# Redesigning a minibinder against an SMI1/KNR4 family protein

The target is an SMI1/KNR4 family protein from Lachnospiraceae.

Target sequence: MLISKYVEDSTFEKISELEKKYDIVLCHDYKDFLMKYNGGETPKTNLSRGKVKTDIRRFYGFTEENQYSDLRFVLDGGLGEELISKFRLPIATNSFGDYFVIRVSEEKNGEISFIYHDNPQNEIIIAPNFKEFVSICKSEKIGHIRSIEERKKCLIEAGKGDKITQIKIDNWQKEIDKYAGMHQEEVIID

Starting binder: MRERLKELAEELKEEGLVDNVDAVADQLAMFVARELGIPDPDDLDNVPEDKVDAAADKIIDQYF

Modelled complex:
């Protein structure tokens, strides 16, 4: 699995504060991941396990750059608050706002499940621990980031020039800027 | 129907909103099936195309 890690800032202290606040103990492999990477963006990443076939957009960390990447924000209300009250810590999300959760209870500590946001009672087991979960995630390198002009050319050549809108151009620019700030590295868990 | 949902996922990728067509198509199939009250997304092939398209448009508008 490839990740573009978040900027690390006092991650050890923030892990300790999280564990104290919710009266939980994070397993070693996930804690090691947080210490090394502090979560991150996972572009071009997916998994397939049983009937669960999904992308993974990001892993939550302790970051103020984007509230939707901040683990503390995810836990502060809504389904995230409900999940942690049941000893399920949200660790990652997909394009649809579903959750990957890690079990933080004494029983089956470290087990990974997938939860559809619209059916949270149906917990689907994905992996027995975080290290195995990372091993089933498949990532591609970002590669060449097409410019706005290259994207326009592709649509015009496909006979879709009339589908080029300002909304589409704005979305393309956001994606280009996002990828330009990413530095993918291999996730190594010891 | 799976081919139609894959076309929609390709459009989302072309718009810069997603970066994995096959995974997003599988997720769309799951949510479309739920919108239509169908337990197994593999049974979408038995549903009129216009109903699948309408459900898919609703799901896409909700998430993207």
């Amino acid at each position: 699995m490839l990740i573009s890690k978040y900027v690390e800032d006092s991650t050890f202290e923030k892990i300790s504060e999280l564990e104290k606040k919710y009266d939980i103990v994070l397993c070693h492999d996930y804690k090691d991941f947080l210490m090394k990477y502090n979560g991150g963006e996972t572009p071009k990443t997916n998994l397939s396990r049983g009937k669960v076939k999904t992308d993974i957009r990001r892993f939550y960390g302790f970051t103020e750059e984007n509230q939707y990447s901040d683990l503390r924000f995810v836990l502060d209300g809504g389904l995230g608050e409900e999940l942690i009250s049941k000893f399920r810590l949200p660790i990652a999300t997909n394009s649809f706002g579903d959750y990957f959760v890690i079990r933080v209870s004494e029983e089956k500590n470290g087990e990974i499940s997938f939860i559809y946001h619209d059916n949270p009672q149906n917990e689907i087991i994905i992996a027995p621990n975080f290290k195995e979960f990372v091993s089933i995630c498949k990532s591609e390198k970002i590669g060449h980031i097409r410019s706005i002009e290259e994207r326009k050319k592709c649509l015009i050549e496909a006979g879709k020039g009339d589908k080029i809108t300002q909304i589409k151009i704005d979305n393309w620019q956001k994606e280009i800027d996002k990828y330009a700030g990413m530095h993918q590295e291999e996730v190594i868990i010891d | 129907m799976r081919e139609r949902l894959k076309e929609l996922a390709e459009e989302l990728k072309e718009e810069g909103l997603v970066d994995n067509v096959d995974a997003v198509a599988d997720q769309l199939a799951m949510f479309v099936a739920r919108e239509l009250g169908i337990p197994d997304p593999d049974d979408l092939d038995n549903v009129p195309e216009d109903k699948v398209d309408a459900a898919a448009d609703k799901i896409i508008d909700q998430y993207f």

All structures and outcomes below are computed predictions, not measurements.

## Step 1: Ile59→Met

Q: What does Ile59→Met, in the binder's fourth helix, do to the starting design?

A: It is predicted to be harmful. Ile59 only grazes target Phe96, yet with methionine the binder cannot be placed reliably. So light a contact does not explain the loss. Ile59 stays.

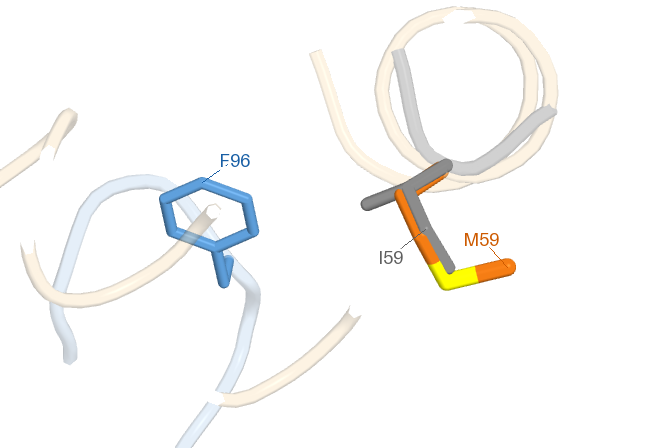
Ile59→Met near target Phe96, overlaid on the earlier pose, with the old side chain gray, the new one orange and target residues blue. Throughout, dashed lines are the polar contacts of just the one model drawn; only those that persist from model to model count as bonds in the text.

## Step 2: Asp26→Asn

Q: How does Asp26→Asn, in the binder's second helix, fare?

A: The variant is a better predicted binder and becomes the best design so far. Asp26 rests against target Lys53; asparagine keeps that contact and adds a hydrogen bond to the lysine's backbone. Its amide can donate a hydrogen bond where aspartate cannot, which may explain the gain. Elsewhere, binder Gln27 gains a hydrogen bond to target Asp98, while binder Asp19 loses one to target Tyr179.

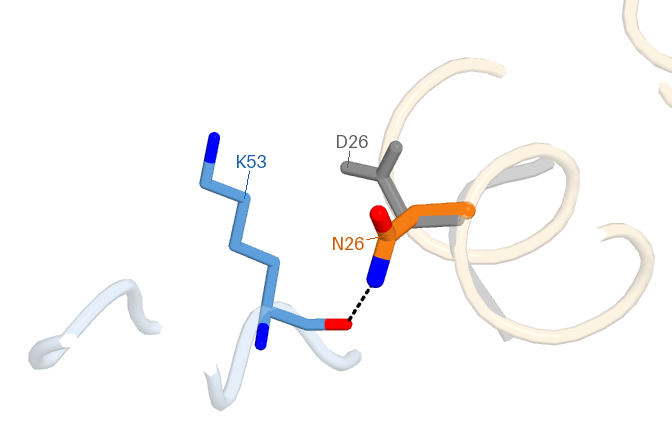
Asp26→Asn beside target Lys53.

## Step 3: Asp19→Val, Arg34→Gly, Tyr63→Phe

Q: With Asn26 in place, what comes of Asp19→Val in the loop after helix 1, Arg34→Gly in helix 2 and Tyr63→Phe in helix 4?

A: The combination is far inferior by the score and is dropped. In the best design so far, Asp19 hydrogen-bonds to the backbone of target Lys44, Arg34 forms a salt bridge with target Asp118, and Tyr63 hydrogen-bonds to target His117. Each change removes a polar group, and no dependable pose remains, but none can be blamed alone.

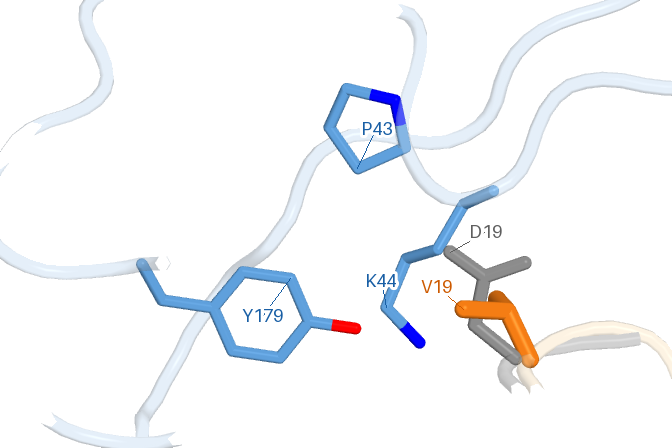
Asp19→Val, overlaid on the earlier pose, with target Pro43, Lys44 and Tyr179.

## Step 4: Gly16→Thr, Asn26→Ile

Q: What happens with Gly16→Thr in that same binder loop and Asn26→Ile in helix 2?

A: This is a much poorer predicted binder, so neither change is kept. Gly16 lightly brushes target Trp172 and Glu175, and Asn26 bonds to the backbone of target Lys53; the variant's placement is uncertain. Isoleucine has no amide to offer, and threonine may restrict a loop shape that glycine allows. Either could matter.

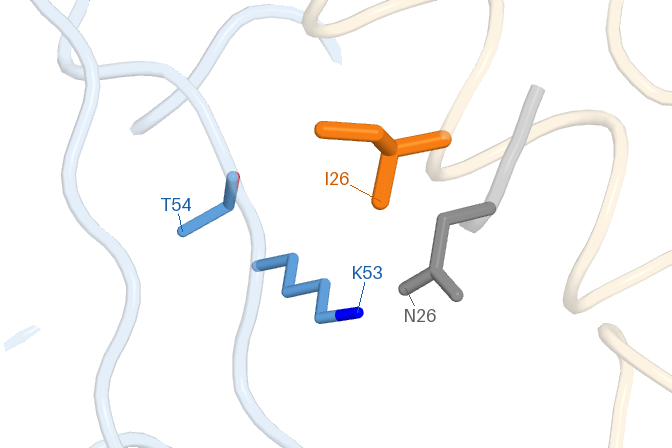
Asn26→Ile with target Lys53 and Thr54.

## Step 5: Asp19→Phe

Q: What is the effect of Asp19→Phe alone in the binder's loop?

A: It is predicted to be very harmful. Asp19 lies against target Pro43 and Lys44 and bonds to the latter's backbone, though it also sits near the like charge of target Asp55. Phenylalanine removes that charge but yields no convincing complex, suggesting that the polar contact outweighs any repulsion. Asp19 stays.

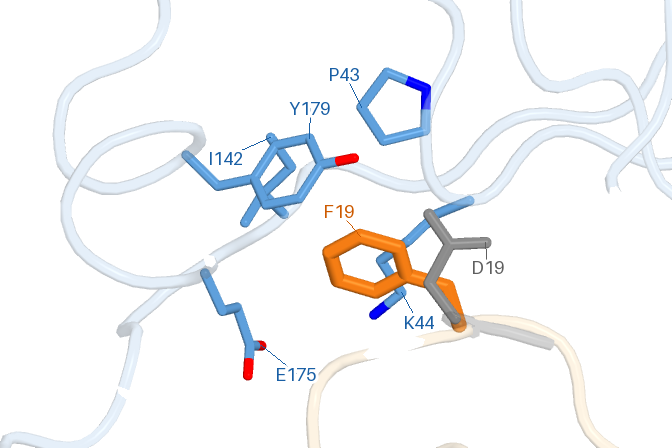
Asp19→Phe among target Pro43, Lys44, Ile142, Glu175 and Tyr179.

## Step 6: Asp19→Ser

Q: How does a small polar residue, Asp19→Ser, do there?

A: By the score it is far inferior, and it is discarded. The aspartate's fit against target Pro43 and Lys44 gives way to an uncertain pose. Serine can form hydrogen bonds, so polarity alone seems insufficient; aspartate's reach or charge may be needed.

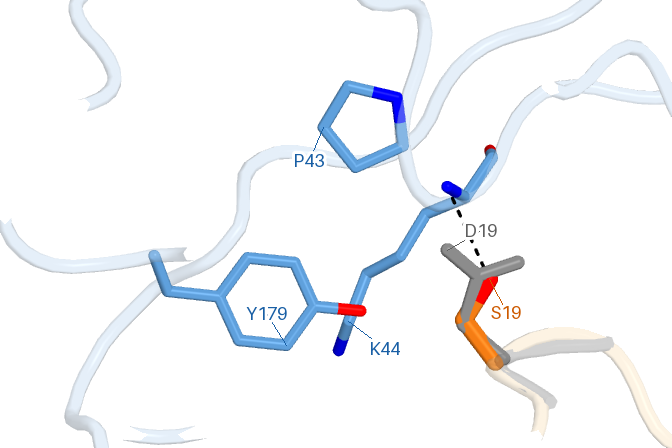
Asp19→Ser with target Pro43, Lys44 and Tyr179.

## Step 7: Gly16→Asn, Tyr63→Pro

Q: What follows from Gly16→Asn in the loop and Tyr63→Pro in helix 4?

A: The pair makes a much poorer predicted binder and is set aside. Gly16 only skims target Trp172 and Glu175, whereas Tyr63 leans on target Phe96 and His117. The variant has no trustworthy pose. Proline removes the aromatic ring and tends to disrupt helices, a plausible cause, although losing the glycine may contribute.

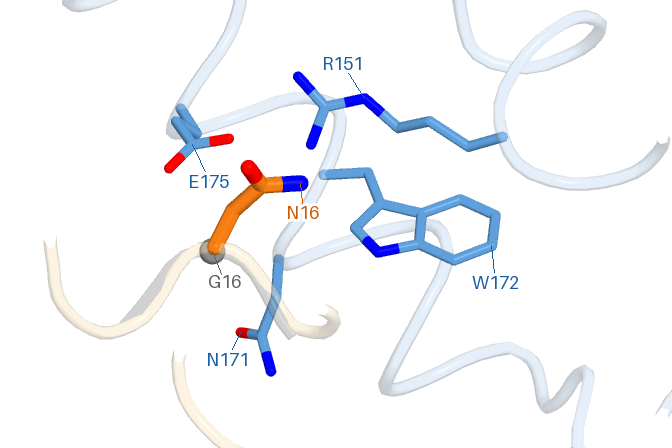
Gly16→Asn, overlaid on the earlier pose, with target Arg151, Asn171, Trp172 and Glu175.

## Step 8: Glu15→Ile, Asn26→Glu, Gln27→Ile

Q: How does the binder respond to Glu15→Ile in helix 1, plus Asn26→Glu and Gln27→Ile in helix 2?

A: Together they are predicted to be strongly harmful, and none is retained. Glu15 is peripheral, but Asn26 bonds to target Lys53, and Gln27 nestles against target Thr54 and Phe96 while bonding to target Asp98. Neither replacement in helix 2 has a side-chain hydrogen-bond donor, which may be one reason no clear binding mode emerges.

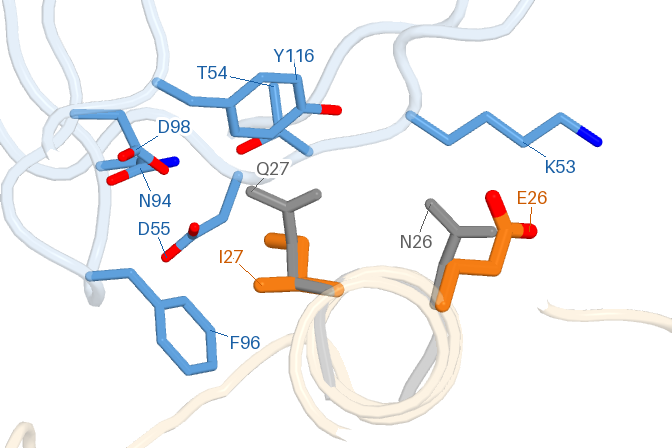
Gln27→Ile and Asn26→Glu, overlaid on the earlier pose, with target residues including Lys53, Thr54, Phe96 and Asp98.

## Step 9: Leu17→Tyr, Asp19→Glu

Q: What do the loop changes Leu17→Tyr and Asp19→Glu do together?

A: The result is far inferior by the score, so both are dropped. Leu17 has only a glancing contact with target Asn171, while Asp19 meets target Pro43 and Lys44. The variant cannot be positioned with confidence. Glutamate keeps the charge but may be too long for the backbone bond; the bulkier tyrosine could also be responsible.

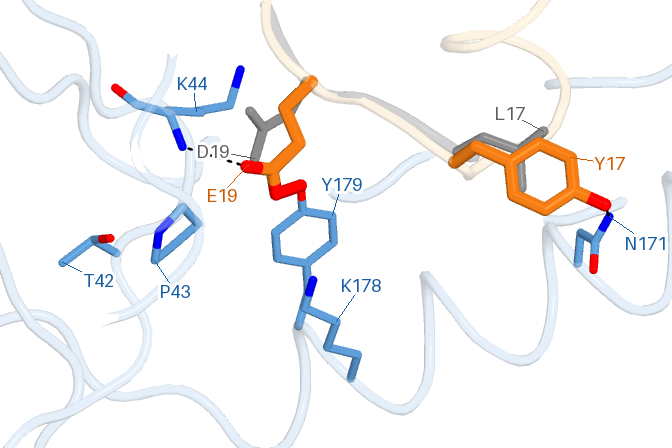
Asp19→Glu and Leu17→Tyr with target residues including Pro43, Lys44, Asn171 and Tyr179.

## Step 10: Glu15→Ile, Ala23→Lys

Q: What about Glu15→Ile in helix 1 with Ala23→Lys in helix 2?

A: This variant is a far poorer predicted binder and is not kept. Ala23 tucks against target Thr54 and Asp55, and Glu15 grazes target Lys168, Asn171 and Trp172. The altered binder adopts a different pose, with Ile15 on target Ala158 and Lys23 in a salt bridge with target Glu140. Lysine may not fit where alanine does, and a new salt bridge need not mean a better interface.

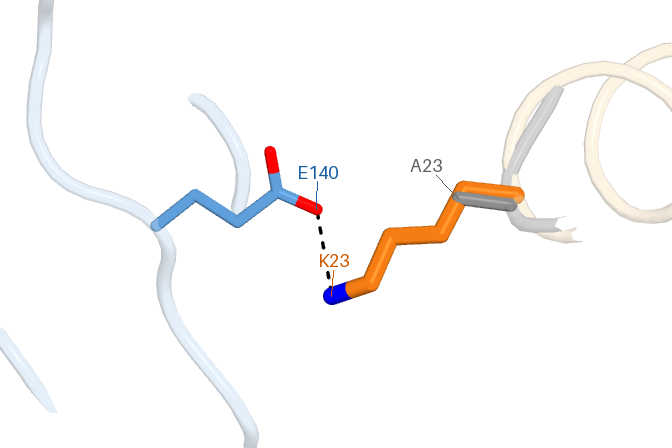
Ala23→Lys with target Glu140, the old binder overlaid on the new pose.

## Step 11: Leu17→Tyr, Phe64→Tyr

Q: How do Leu17→Tyr in the loop and Phe64→Tyr at the binder's C-terminus fare?

A: They are predicted to be very harmful, and both are rejected. Leu17 hardly reaches target Asn171, but Phe64 sits against target Ser95 and Phe96. With two tyrosines the pose is unresolved. An added hydroxyl may suit position 64 poorly, though Tyr17, also present in step 9, could account for the loss.

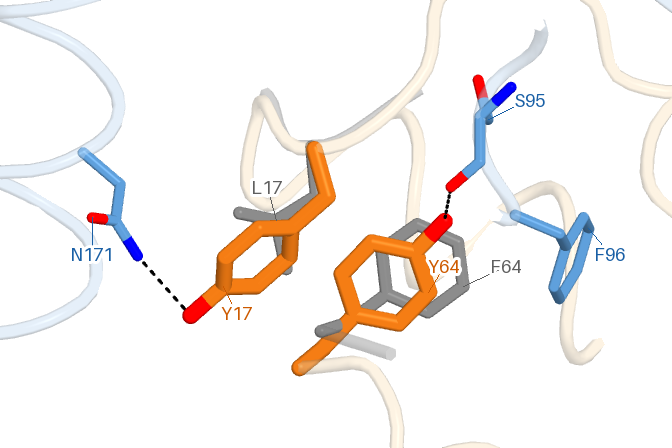
Phe64→Tyr and Leu17→Tyr with target Ser95, Phe96 and Asn171.

## Step 12: Glu15→Arg

Q: What does reversing a charge in helix 1, Glu15→Arg, do?

A: It gives a much poorer predicted binder, so Glu15 stays. Glutamate makes only faint contact with target Lys168, Asn171 and Trp172, yet arginine leaves no reliable pose. Nearby Lys168 may favor a negative partner, an inference that also fits both variants carrying Glu15→Ile.

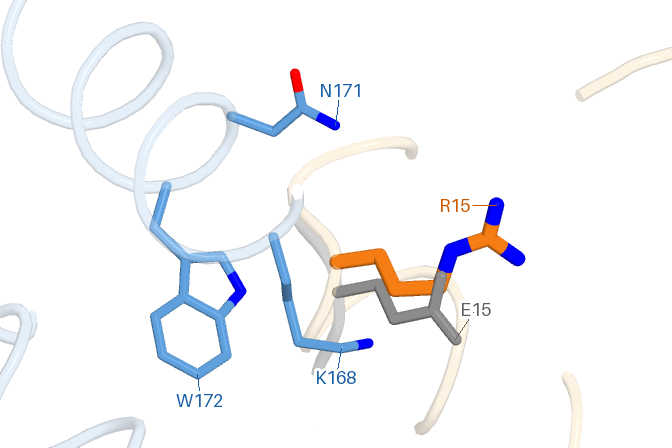
Glu15→Arg with target Lys168, Asn171 and Trp172.

## Step 13: Val18→Ile, Phe31→Asn, Tyr63→His

Q: What comes of Val18→Ile in the loop, Phe31→Asn in helix 2 and Tyr63→His in helix 4?

A: The trio is superior by the score, and all three enter the best design so far. Ile18, like valine, just brushes target Ser95 and Glu175. Phe31 presses on target Phe96, His117 and Asp118, whereas Asn31 makes little contact. His63 keeps tyrosine's packing against target Phe96 and His117, but hydrogen-bonds to the Phe96 backbone instead of His117.

Binder Gln27 also trades its bond to target Asp98 for one to the backbone of target Lys53, and binder Ile59 settles onto target Phe96, while binder Met30 eases off target Tyr116. The new backbone bonds may outweigh the lost packing, but no single change can be credited.

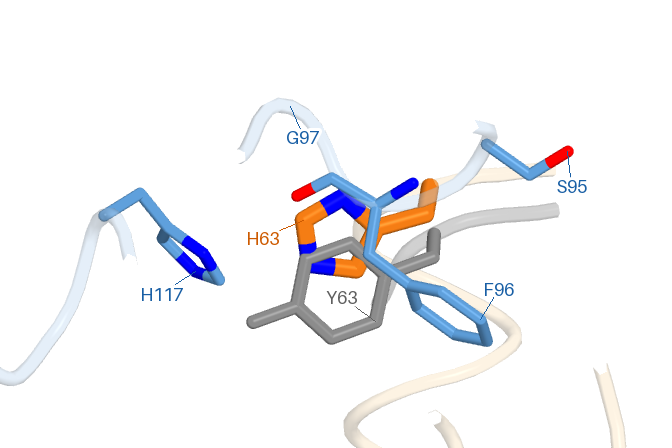
Tyr63→His with target Ser95, Phe96, Gly97 and His117.

## Step 14: Asp22→Ala, Arg34→Gln

Q: What happens when helix 2 receives Asp22→Ala and Arg34→Gln?

A: The pair is predicted to be highly harmful and is dropped. Asp22 scarcely meets target Lys53, and alanine makes no steady contact. Arg34 rests on target Tyr116 and pairs with target Asp118, while neutral glutamine only grazes them. Binder Met30 regains Tyr116, and binder Gln27 shifts its bond from target Lys53 to Thr54. The lost salt bridge is a likely cause, though it is not tested alone.

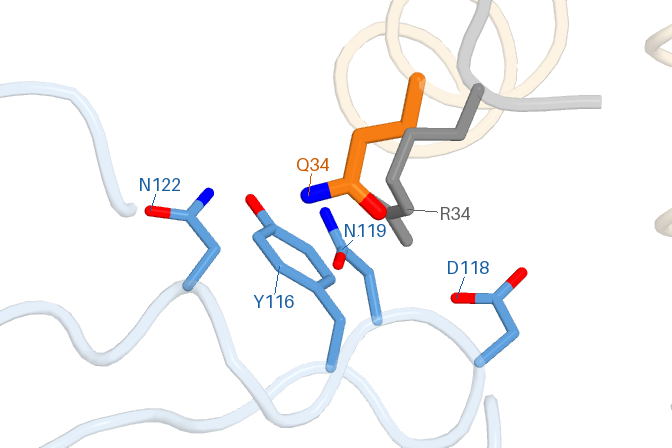
Arg34→Gln with target Tyr116, Asp118, Asn119 and Asn122.

## Step 15: Phe64→Trp

Q: How does Phe64→Trp do at the binder's C-terminus?

A: It is far inferior by the score, and Phe64 remains. Phenylalanine fits against target Ser95 and Phe96, but tryptophan leaves the placement in doubt. Along with the tyrosine variant, this suggests little tolerance for a larger or more polar ring.

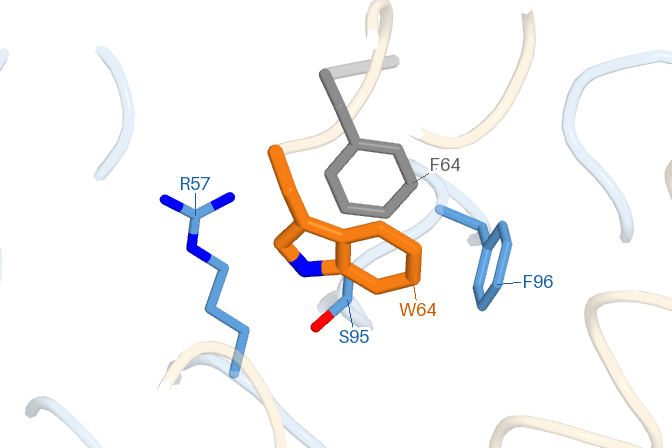
Phe64→Trp with target Arg57, Ser95 and Phe96.

## Step 16: Met30→Ile, Asn31→Lys

Q: What is the effect of Met30→Ile and Asn31→Lys in helix 2?

A: The pair is predicted to be helpful and is kept. Ile30 packs against target Tyr116, which methionine only skims. Where Asn31 makes faint contact, Lys31 lies along target Phe96 and forms salt bridges with target Asp98 and Asp118. Binder Arg34 also gains contact with target Asn119. Lysine's hydrocarbon stem and charged tip seem well suited to a ring flanked by acids, though the two changes are not tested separately.

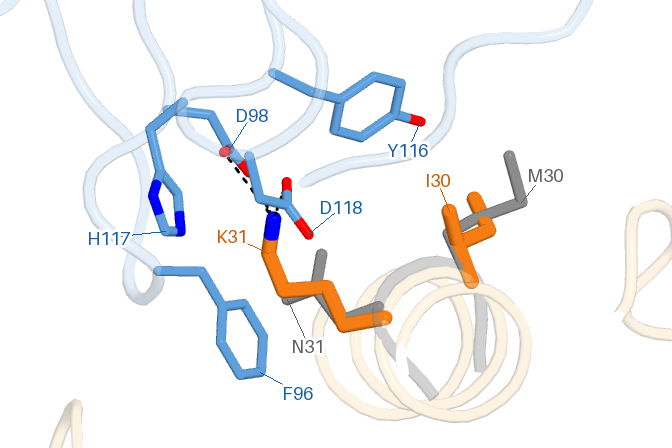
Asn31→Lys and Met30→Ile with target Phe96, Asp98, Tyr116, His117 and Asp118.

## The resulting design

The best design overall carries Val18→Ile, Asp26→Asn, Met30→Ile, Phe31→Lys (by way of asparagine) and Tyr63→His. It is a far better predicted binder than the start, and its interface is modelled with confidence.

Its sequence: MRERLKELAEELKEEGLIDNVDAVANQLAIKVARELGIPDPDDLDNVPEDKVDAAADKIIDQHF

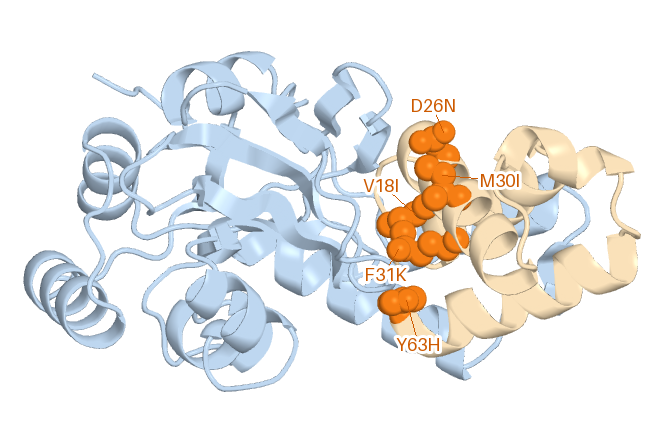
The whole complex, with the target pale blue, the binder pale orange and side chains that differ from the start as orange spheres.

## What this target wants from a binder

The predictions favor surrounding target Phe96 with nonpolar surface, supplied by binder Val24, Leu28, Ile59 and Phe64 with help from Gln27, Lys31 and His63. Around it, they favor polar side chains that bond to the target's backbone: binder Asp19 to Lys44, Asn26 and Gln27 to Lys53, and His63 to Phe96.

Long, positive side chains at binder positions 31 and 34 suit the acidic patch of target Asp98 and Asp118, with binder Ile30 covering target Tyr116. On helix 1, binder Glu14, never varied, rests on target Leu155 and forms a salt bridge with target Lys168.

Single changes argue against phenylalanine or serine at binder position 19, arginine at 15, methionine at 59 and tryptophan at 64. With less certainty, combined changes argue against replacing binder Gly16 or Leu17, enlarging Ala23, removing the amides at 26 and 27, or neutralizing Arg34.